Student: The target is the molybdopterin synthase sulfur carrier subunit: MTTIRVVLPAPLRTMVGLEREVDVTVQGEVTQRAVLDVLEREYPALLGTIRGRADGRRRAFIRFFACEEDLSHEDPDAPLPEAVVAGREPYIVLGAMAGG

The starting antibody Fv, numbered sequentially along each chain, is: VH: QVQLVQSGGEVKKPGASVKVSCKASGYTFTKHPISWVRQAPGQGLEWMGWINPKNGKTNYEQKFQGRVTMTTDTSTGTAYMELRSLTSDDTAVYYCARLILFKKLDTFYLAMNVWGQGTTVTVSS VL: DIQLTQSPDSLAVSLGERATINCKSSQSLDSPFLSETPLAWYQQKPGQPPKLLIYWNEIRRSGVPDRFSGSGSGTDFTLTISSLQAEDVAVYYCQQSYGGRITFGGGTKVDIK

The two are predicted to dock like this:
Amino acid sequence: MTTIRVVLPAPLRTMVGLEREVDVTVQGEVTQRAVLDVLEREYPALLGTIRGRADGRRRAFIRFFACEEDLSHEDPDAPLPEAVVAGREPYIVLGAMAGG
Amino acid sequence: QVQLVQSGGEVKKPGASVKVSCKASGYTFTKHPISWVRQAPGQGLEWMGWINPKNGKTNYEQKFQGRVTMTTDTSTGTAYMELRSLTSDDTAVYYCARLILFKKLDTFYLAMNVWGQGTTVTVSS
Amino acid sequence: DIQLTQSPDSLAVSLGERATINCKSSQSLDSPFLSETPLAWYQQKPGQPPKLLIYWNEIRRSGVPDRFSGSGSGTDFTLTISSLQAEDVAVYYCQQSYGGRITFGGGTKVDIK
């Protein structure tokens, strides 16, 4: 089991009553998909805000960052960087609509 | 490790040009724009412009348009800044810096996460 | 273009006390469509290049101590050092990038009282 630090944009933090970071525990291989699946399962209010409900794709105004790199166009099933898995760097979700 | 190494200091006469190089290593050069920032002795930071090596596009501060040219050589991972028609007001330390870039609509989210060591340019008559 | 005004120009703070640095922009940096603010904070020590502390207003760079935080919205932004340490003596700059052009604040020198 691996604990991942996830940073959410302010509107999403407000929706789920969290401060800047939330810890997400992933079993098995740590990928963007795995982190987001756990995040949405633990915080159902986030469903449809990051990924589309029907297609599971990243919404157009959402970006994913880690280790100061844009991961938004990477394979969602590729392993996340070692620094994220080790807890040294957060996985960052950005770009949610301000009016949401 | 991500690193930006700049060319050595230069002494120039008024009216001359200077070209500073910035060699990047430890990352995919085309993934990040390069910004140039200068600092006159005892003064604050002054942004000059940035260049995106992915597509060669530049954005210059209005003060330097017409006097500055920023280029990259992707085969060597090197950025260049040339400043022409030097005056004593151009005496400064010149930095290159790697940008984190995120853009949505008309809003740019830019930050300089890795800096070169600086290149001192002295313009004296 | 957007101007940034930092205040104060300098401050002296006792070790372990809070230091507060303000940055005011000439126009709002908020987006009606995006939650992120295109504002960053840098630390610069004598003879060294600047060092990125915080980007997009609130994202603390890894390796930057928890005592550093960024806050604010609209035109008013703050860098807070919750408990000043000796190694925090430096000049601090805010920076915006809203329209793709970058400007810096004038800097705030922080010293030990």

Tutor: All structures and binding outcomes here are computed predictions, with no experiment behind them.

Student: What is the verdict on heavy K104->W + light R61->N: tighter, looser or the same binding?

Tutor: Looser, by prediction. In CDR-H3, tryptophan packs on target F61 and R63 and removes a like-charge pairing with R63, but gives up lysine's hydrogen bond to the target A60 backbone. In CDR-L2, asparagine loses arginine's salt bridge to target E68. Heavy K31 and R98 form new salt bridges, apparently without making up the difference.

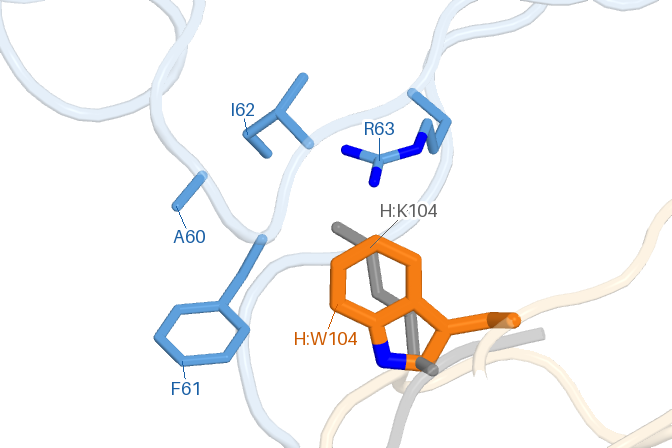
Heavy K104->W near target F61 and R63, with the old side chain gray, the new one orange and target residues blue. Here and below, any dashes link polar atoms that lie close in one sampled model; the discussion ignores those that don't recur across predictions.

Student: True or false: light F33->L + light R61->V would favor binding.

Tutor: False; it is predicted to disfavor binding strongly, and no reliable pose emerges. Light F33, in CDR-L1, only grazes target A96 to A98, whereas light R61 pairs with target E68. Valine cannot supply that charge, which makes it the likelier culprit.

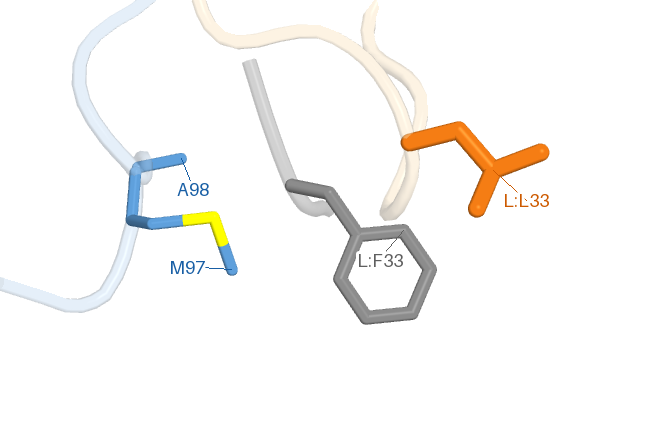
Light F33->L near target M97 and A98, laid onto the earlier pose.

Student: How does light I59->V + light R61->K alter recognition of the target?

Tutor: Predicted recognition worsens. In CDR-L2, the shorter valine hardly reaches target I92, on which isoleucine packs. Lysine keeps the salt bridge to target E68 but not arginine's packing against it. Heavy R98 also pairs with E68 now, so lost packing seems a better explanation than charge.

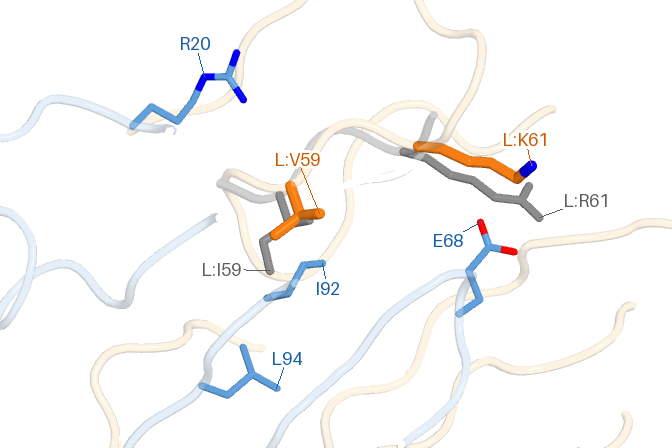
Light I59->V + light R61->K near target I92 and E68.

Student: Is it true that heavy I100->T + light S31->R would leave binding unaffected?

Tutor: No, predicted binding drops. Heavy I100, in CDR-H3, rests against target E68, and the smaller, polar threonine only brushes it. Light position 31 has no steady contact with either side chain, so the lost packing is the more plausible cause.

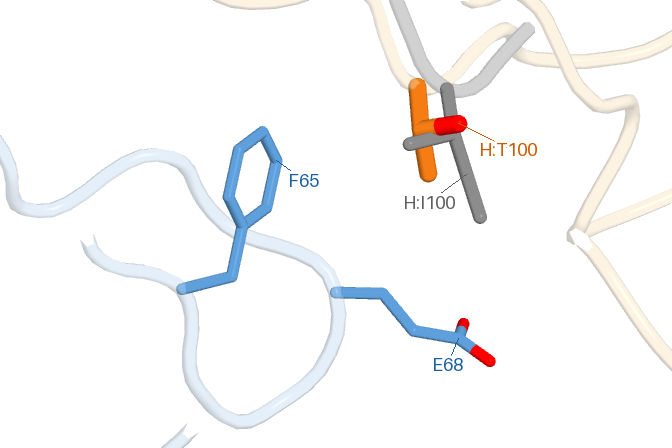
Heavy I100->T near target F65 and E68.

Student: Tighter, looser or the same with heavy F102->L + heavy N113->D?

Tutor: Much looser, the prediction says, with no trustworthy pose. Both sit in CDR-H3. Heavy F102 packs on target R63 and F65, partners well suited to an aromatic ring, which leucine lacks. Heavy N113 hydrogen-bonds to target E68, which aspartate would probably repel. Either mutation could be responsible.

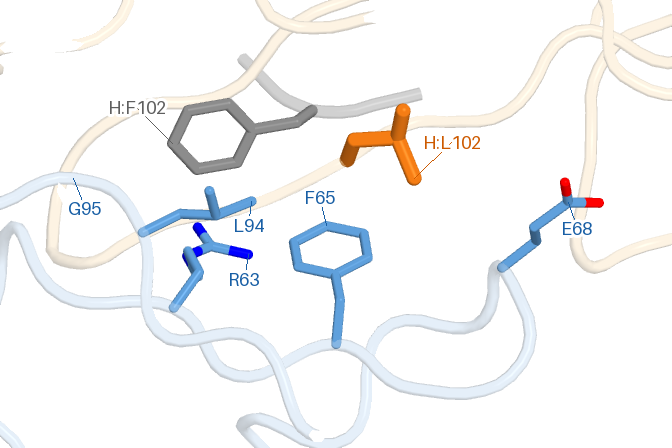
Heavy F102->L near target R63 and F65, laid onto the earlier pose.

Student: True or false: heavy N113->R + light P32->F would favor binding.

Tutor: False; predicted binding suffers badly, and the pose is again uncertain. Arginine complements the charge of target E68, but may be too long for the space asparagine occupies. Light P32 has no steady target contact, though replacing a proline could reshape CDR-L1.

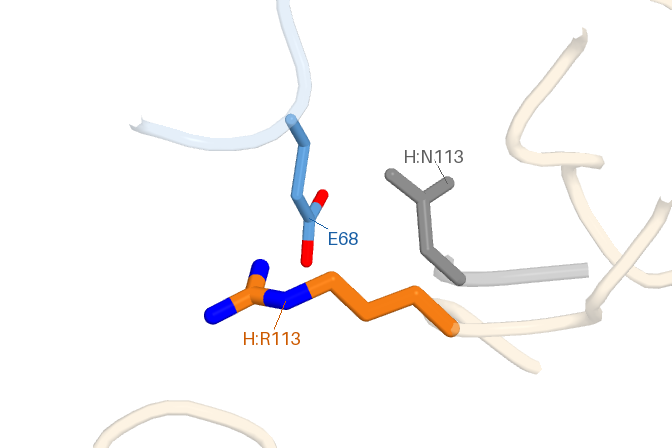
Heavy N113->R near target E68.

Student: What does heavy I100->L + light L34->K do to recognition?

Tutor: Predicted recognition is about unchanged. Leucine packs on target E68 as isoleucine does. In CDR-L1, lysine gives up leucine's contact with target G95. Meanwhile, heavy K104 moves its backbone hydrogen bond from target A60 to G95 and leaves the like charge of target R63, which may offset that loss. The starting sequence remains the working design.

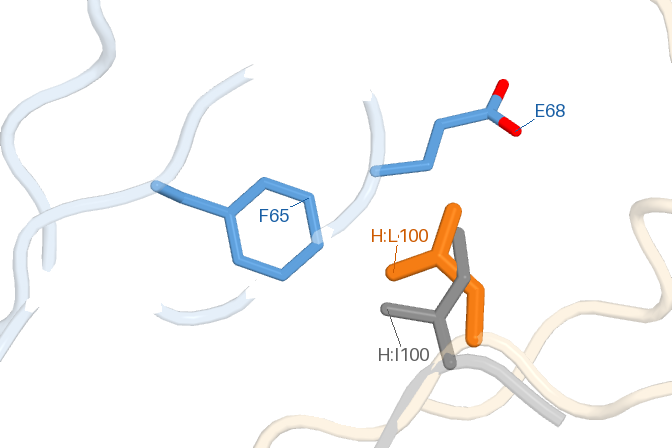
Heavy I100->L near target F65 and E68.

Student: Would light F33->Y + light L34->F leave binding unaffected?

Tutor: No, predicted binding rises, and this mutant becomes the working design. At light 34, phenylalanine keeps leucine's contact with target G95 and also reaches target F61, a natural partner for another ring. Tyrosine at light 33 still only skims target A96 and M97. The new packing is the likely benefit, though neither mutation is tested alone.

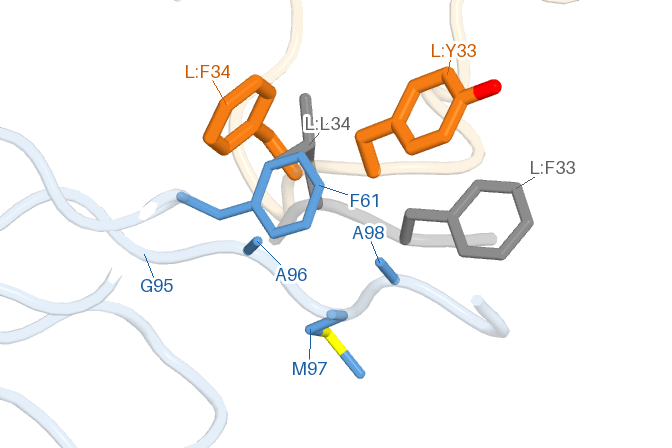
Light F33->Y + light L34->F near target F61, G95, A96 and M97.

Student: Your verdict on light E36->Y + light S62->F: tighter, looser or the same?

Tutor: Far looser in the model. In CDR-L1, tyrosine packs on target L94 as glutamate does. In CDR-L2, phenylalanine trades serine's hydrogen bond to target E89 for packing on target R88. Some packing appears elsewhere, but light F34 leaves target F61, light S35 leaves target P11, and heavy R98 loses a salt bridge to target E69. The bulky rings may be shifting the interface.

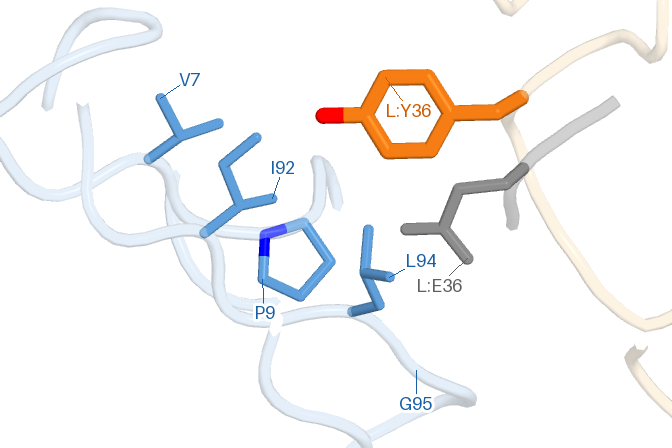
Light E36->Y near target P9, L94 and G95.

Student: True or false: light E36->M + light S62->Q would favor binding over the working design.

Tutor: False; it is expected to disfavor binding heavily. Methionine keeps the packing on target L94, and glutamine lies against target R88 and E89 without serine's hydrogen bond. The bridge from heavy R98 to target E69 disappears here too. Even with flexible side chains, added packing does not seem to replace these polar contacts.

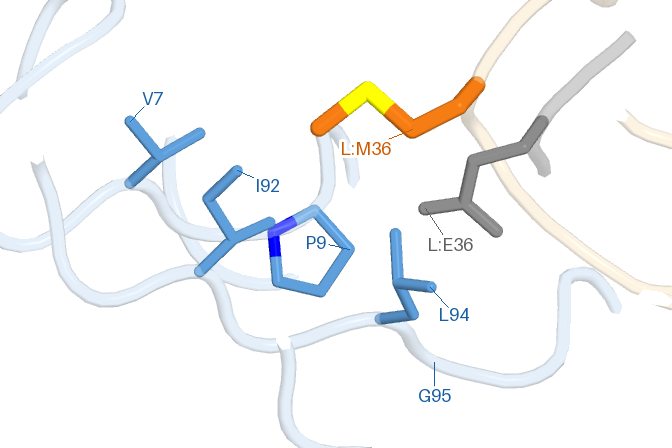
Light E36->M near target P9, L94 and G95.

Student: How does recognition change with light Y33->F + light F34->W?

Tutor: It worsens in the prediction. Light 33, back to its original residue, grazes target A96 and M97 either way. Tryptophan at light 34 only brushes target F61 and G95, where phenylalanine packs firmly. The larger ring probably fits less well, although the lost tyrosine hydroxyl could also matter.

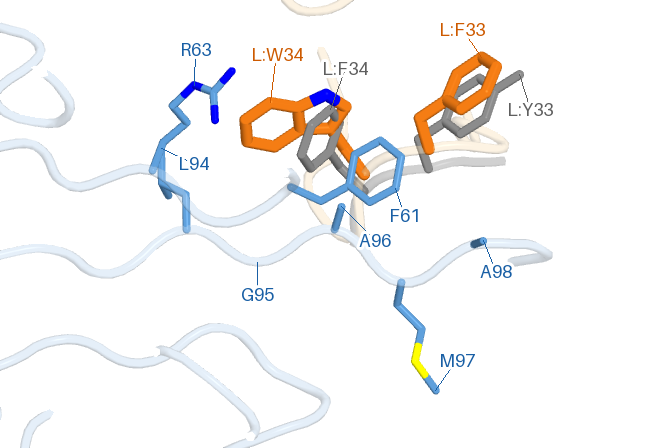
Light Y33->F + light F34->W near target F61, G95, A96 and M97.

Student: Is it true that light E36->G + light I59->L would leave binding as it is?

Tutor: No, computed binding falls. Leucine preserves the packing on target I92, but glycine has no side chain to lay against target L94, and heavy R98 again loses target E69. That points toward the glycine, without clearing the leucine.

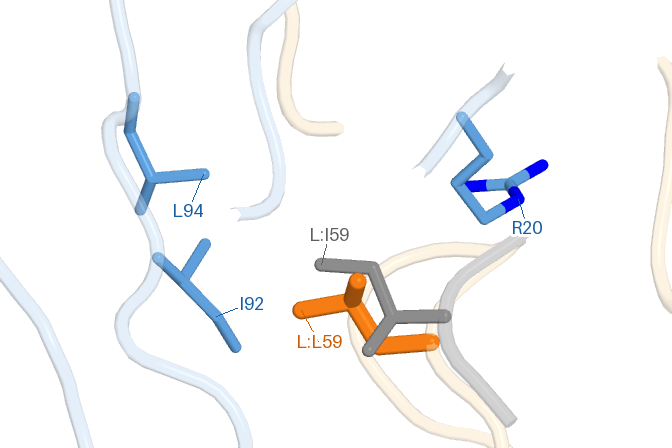
Light I59->L near target I92 and L94.

Student: Is heavy N113->D + light Y33->F tighter, looser or the same?

Tutor: Much looser by prediction, with no dependable pose. Light 33 touches the target only lightly, and other designs hold a pose with phenylalanine there. Both mutants with aspartate at heavy 113 lack one, which suggests that an acid facing target E68 is a poor substitute for a hydrogen-bond donor.

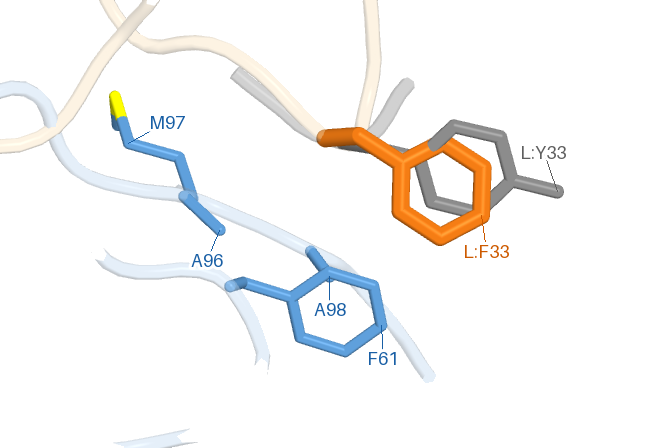
Light Y33->F near target A96 and M97, laid onto the earlier pose.

Student: True or false: light R61->N + light S62->F would favor binding.

Tutor: False; modelled binding is far weaker, and no convincing pose is found. These side chains can provide neither arginine's salt bridge to target E68 nor serine's hydrogen bond to target E89. Each appears in an earlier mutant that keeps a pose, so losing the neighboring anchors together may be too much.

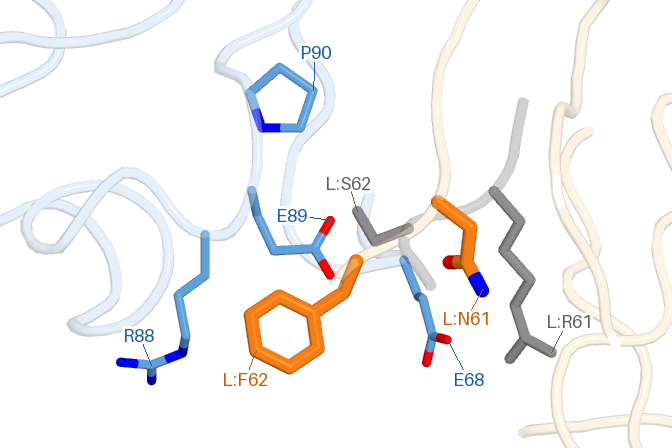
Light R61->N + light S62->F near target E68, R88 and E89.

Student: How does heavy L105->G + heavy N113->S alter recognition?

Tutor: Predicted recognition improves, making this the working design. Heavy L105 hardly touches target F61, so glycine sacrifices little. Serine keeps the hydrogen bond to target E68 with less bulk, though it and light R61 no longer pack there. Heavy R98 switches its salt bridge from target E69 to E68, heavy K31 in CDR-H1 takes up E69, and light F34 adds packing on target R63. The smaller residues may let CDR-H3 settle better, but their contributions cannot be separated.

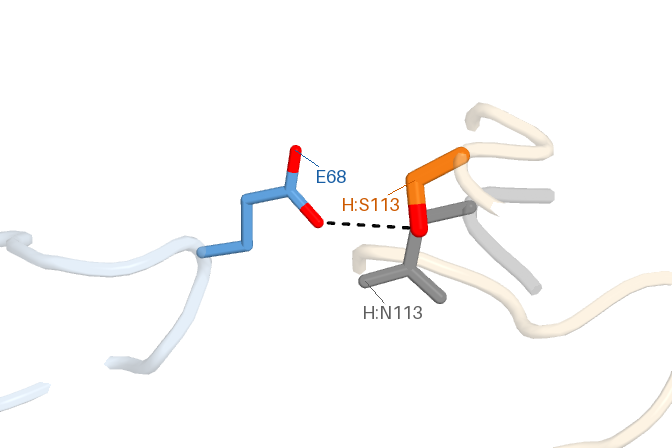
Heavy N113->S near target E68.

Student: Would binding be unaffected by light S35->Q + light S62->A?

Tutor: No, it is predicted to drop. In CDR-L1, glutamine keeps the packing on target P11 and adds target A96, but loses serine's hydrogen bond to the target G95 backbone. Alanine at light 62 has no hydroxyl to offer target E89. Both serines seem useful for their hydrogen bonds.

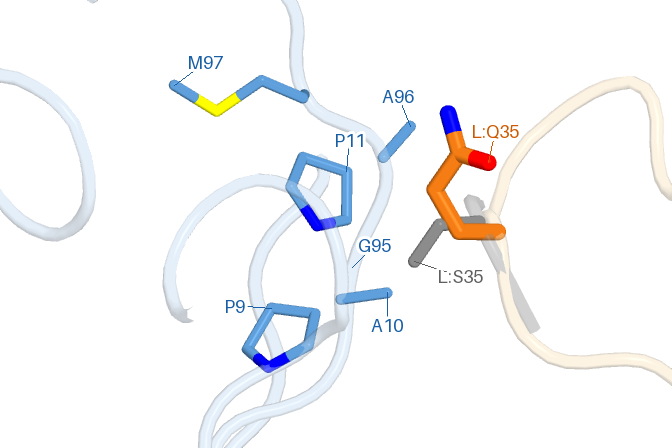
Light S35->Q near target P11, G95 and A96.

Student: And the verdict on heavy H32->N + light E36->L: tighter, looser or the same?

Tutor: Far looser, as computed. In CDR-H1, asparagine loses histidine's hydrogen bond to target E69. Leucine packs on target L94 but cannot reproduce glutamate's hydrogen bond to the target G95 backbone. Light E58 also loses its backbone hydrogen bond to target R20. These polar losses probably add up.

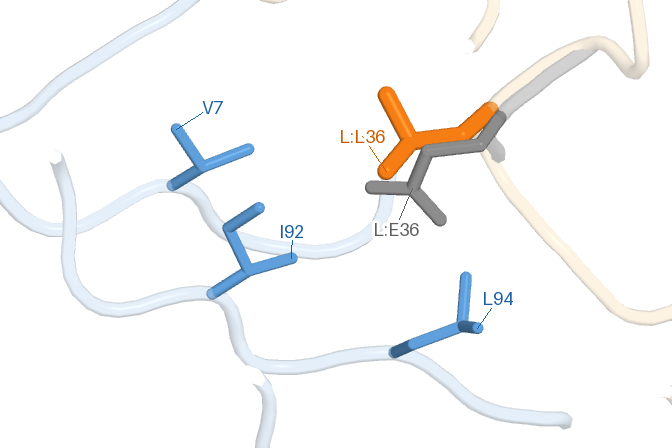
Light E36->L near target I92 and L94, with the old binder laid onto the new pose.

Student: Which design is best overall?

Tutor: The working design, carrying light F33->Y + light L34->F + heavy L105->G + heavy N113->S. It has a confidently modelled interface and is predicted to bind far better than the start.

Its sequence is: VH: QVQLVQSGGEVKKPGASVKVSCKASGYTFTKHPISWVRQAPGQGLEWMGWINPKNGKTNYEQKFQGRVTMTTDTSTGTAYMELRSLTSDDTAVYYCARLILFKKGDTFYLAMSVWGQGTTVTVSS VL: DIQLTQSPDSLAVSLGERATINCKSSQSLDSPYFSETPLAWYQQKPGQPPKLLIYWNEIRRSGVPDRFSGSGSGTDFTLTISSLQAEDVAVYYCQQSYGGRITFGGGTKVDIK

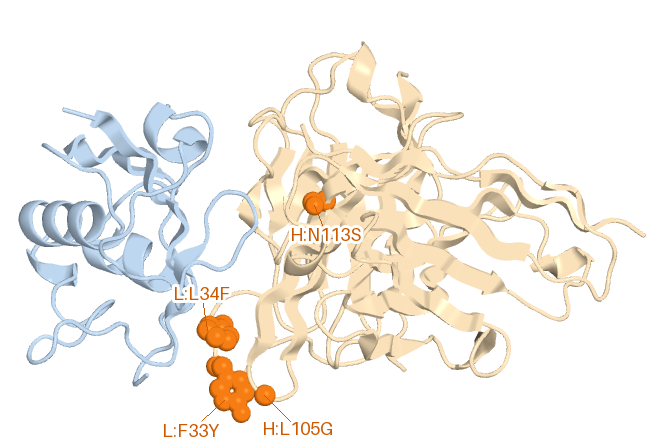
The final complex, with the target pale blue, the binder pale orange and side chains that differ from the start as orange spheres.

Student: So what does this target want from a binder?

Tutor: The predictions favor positive charges and hydrogen-bond donors around its acidic loops. Light R61, heavy R98 and the small heavy S113 meet target E68, with isoleucine or leucine at heavy 100 packing alongside. Heavy K31 and H32 hold target E69, and light S62 holds target E89. Light E58 supplies the opposite charge for target R13 and R20.

On the target surface formed by F61, R63, F65, I92 and L94, they favor well-fitted nonpolar side chains: aromatics at heavy 102, light 34 and light 56, and isoleucine at light 59. Light S35 and E36 combine packing with hydrogen bonds to the target G95 backbone.

They weigh against aspartate or arginine at heavy 113, tryptophan at light 34, shorter side chains at heavy 100 or light 59, and replacing light E36, R61 or S62. Since the mutations come in pairs, each warning is an inference, but trading a polar contact for more bulk repeatedly goes with weaker predicted binding.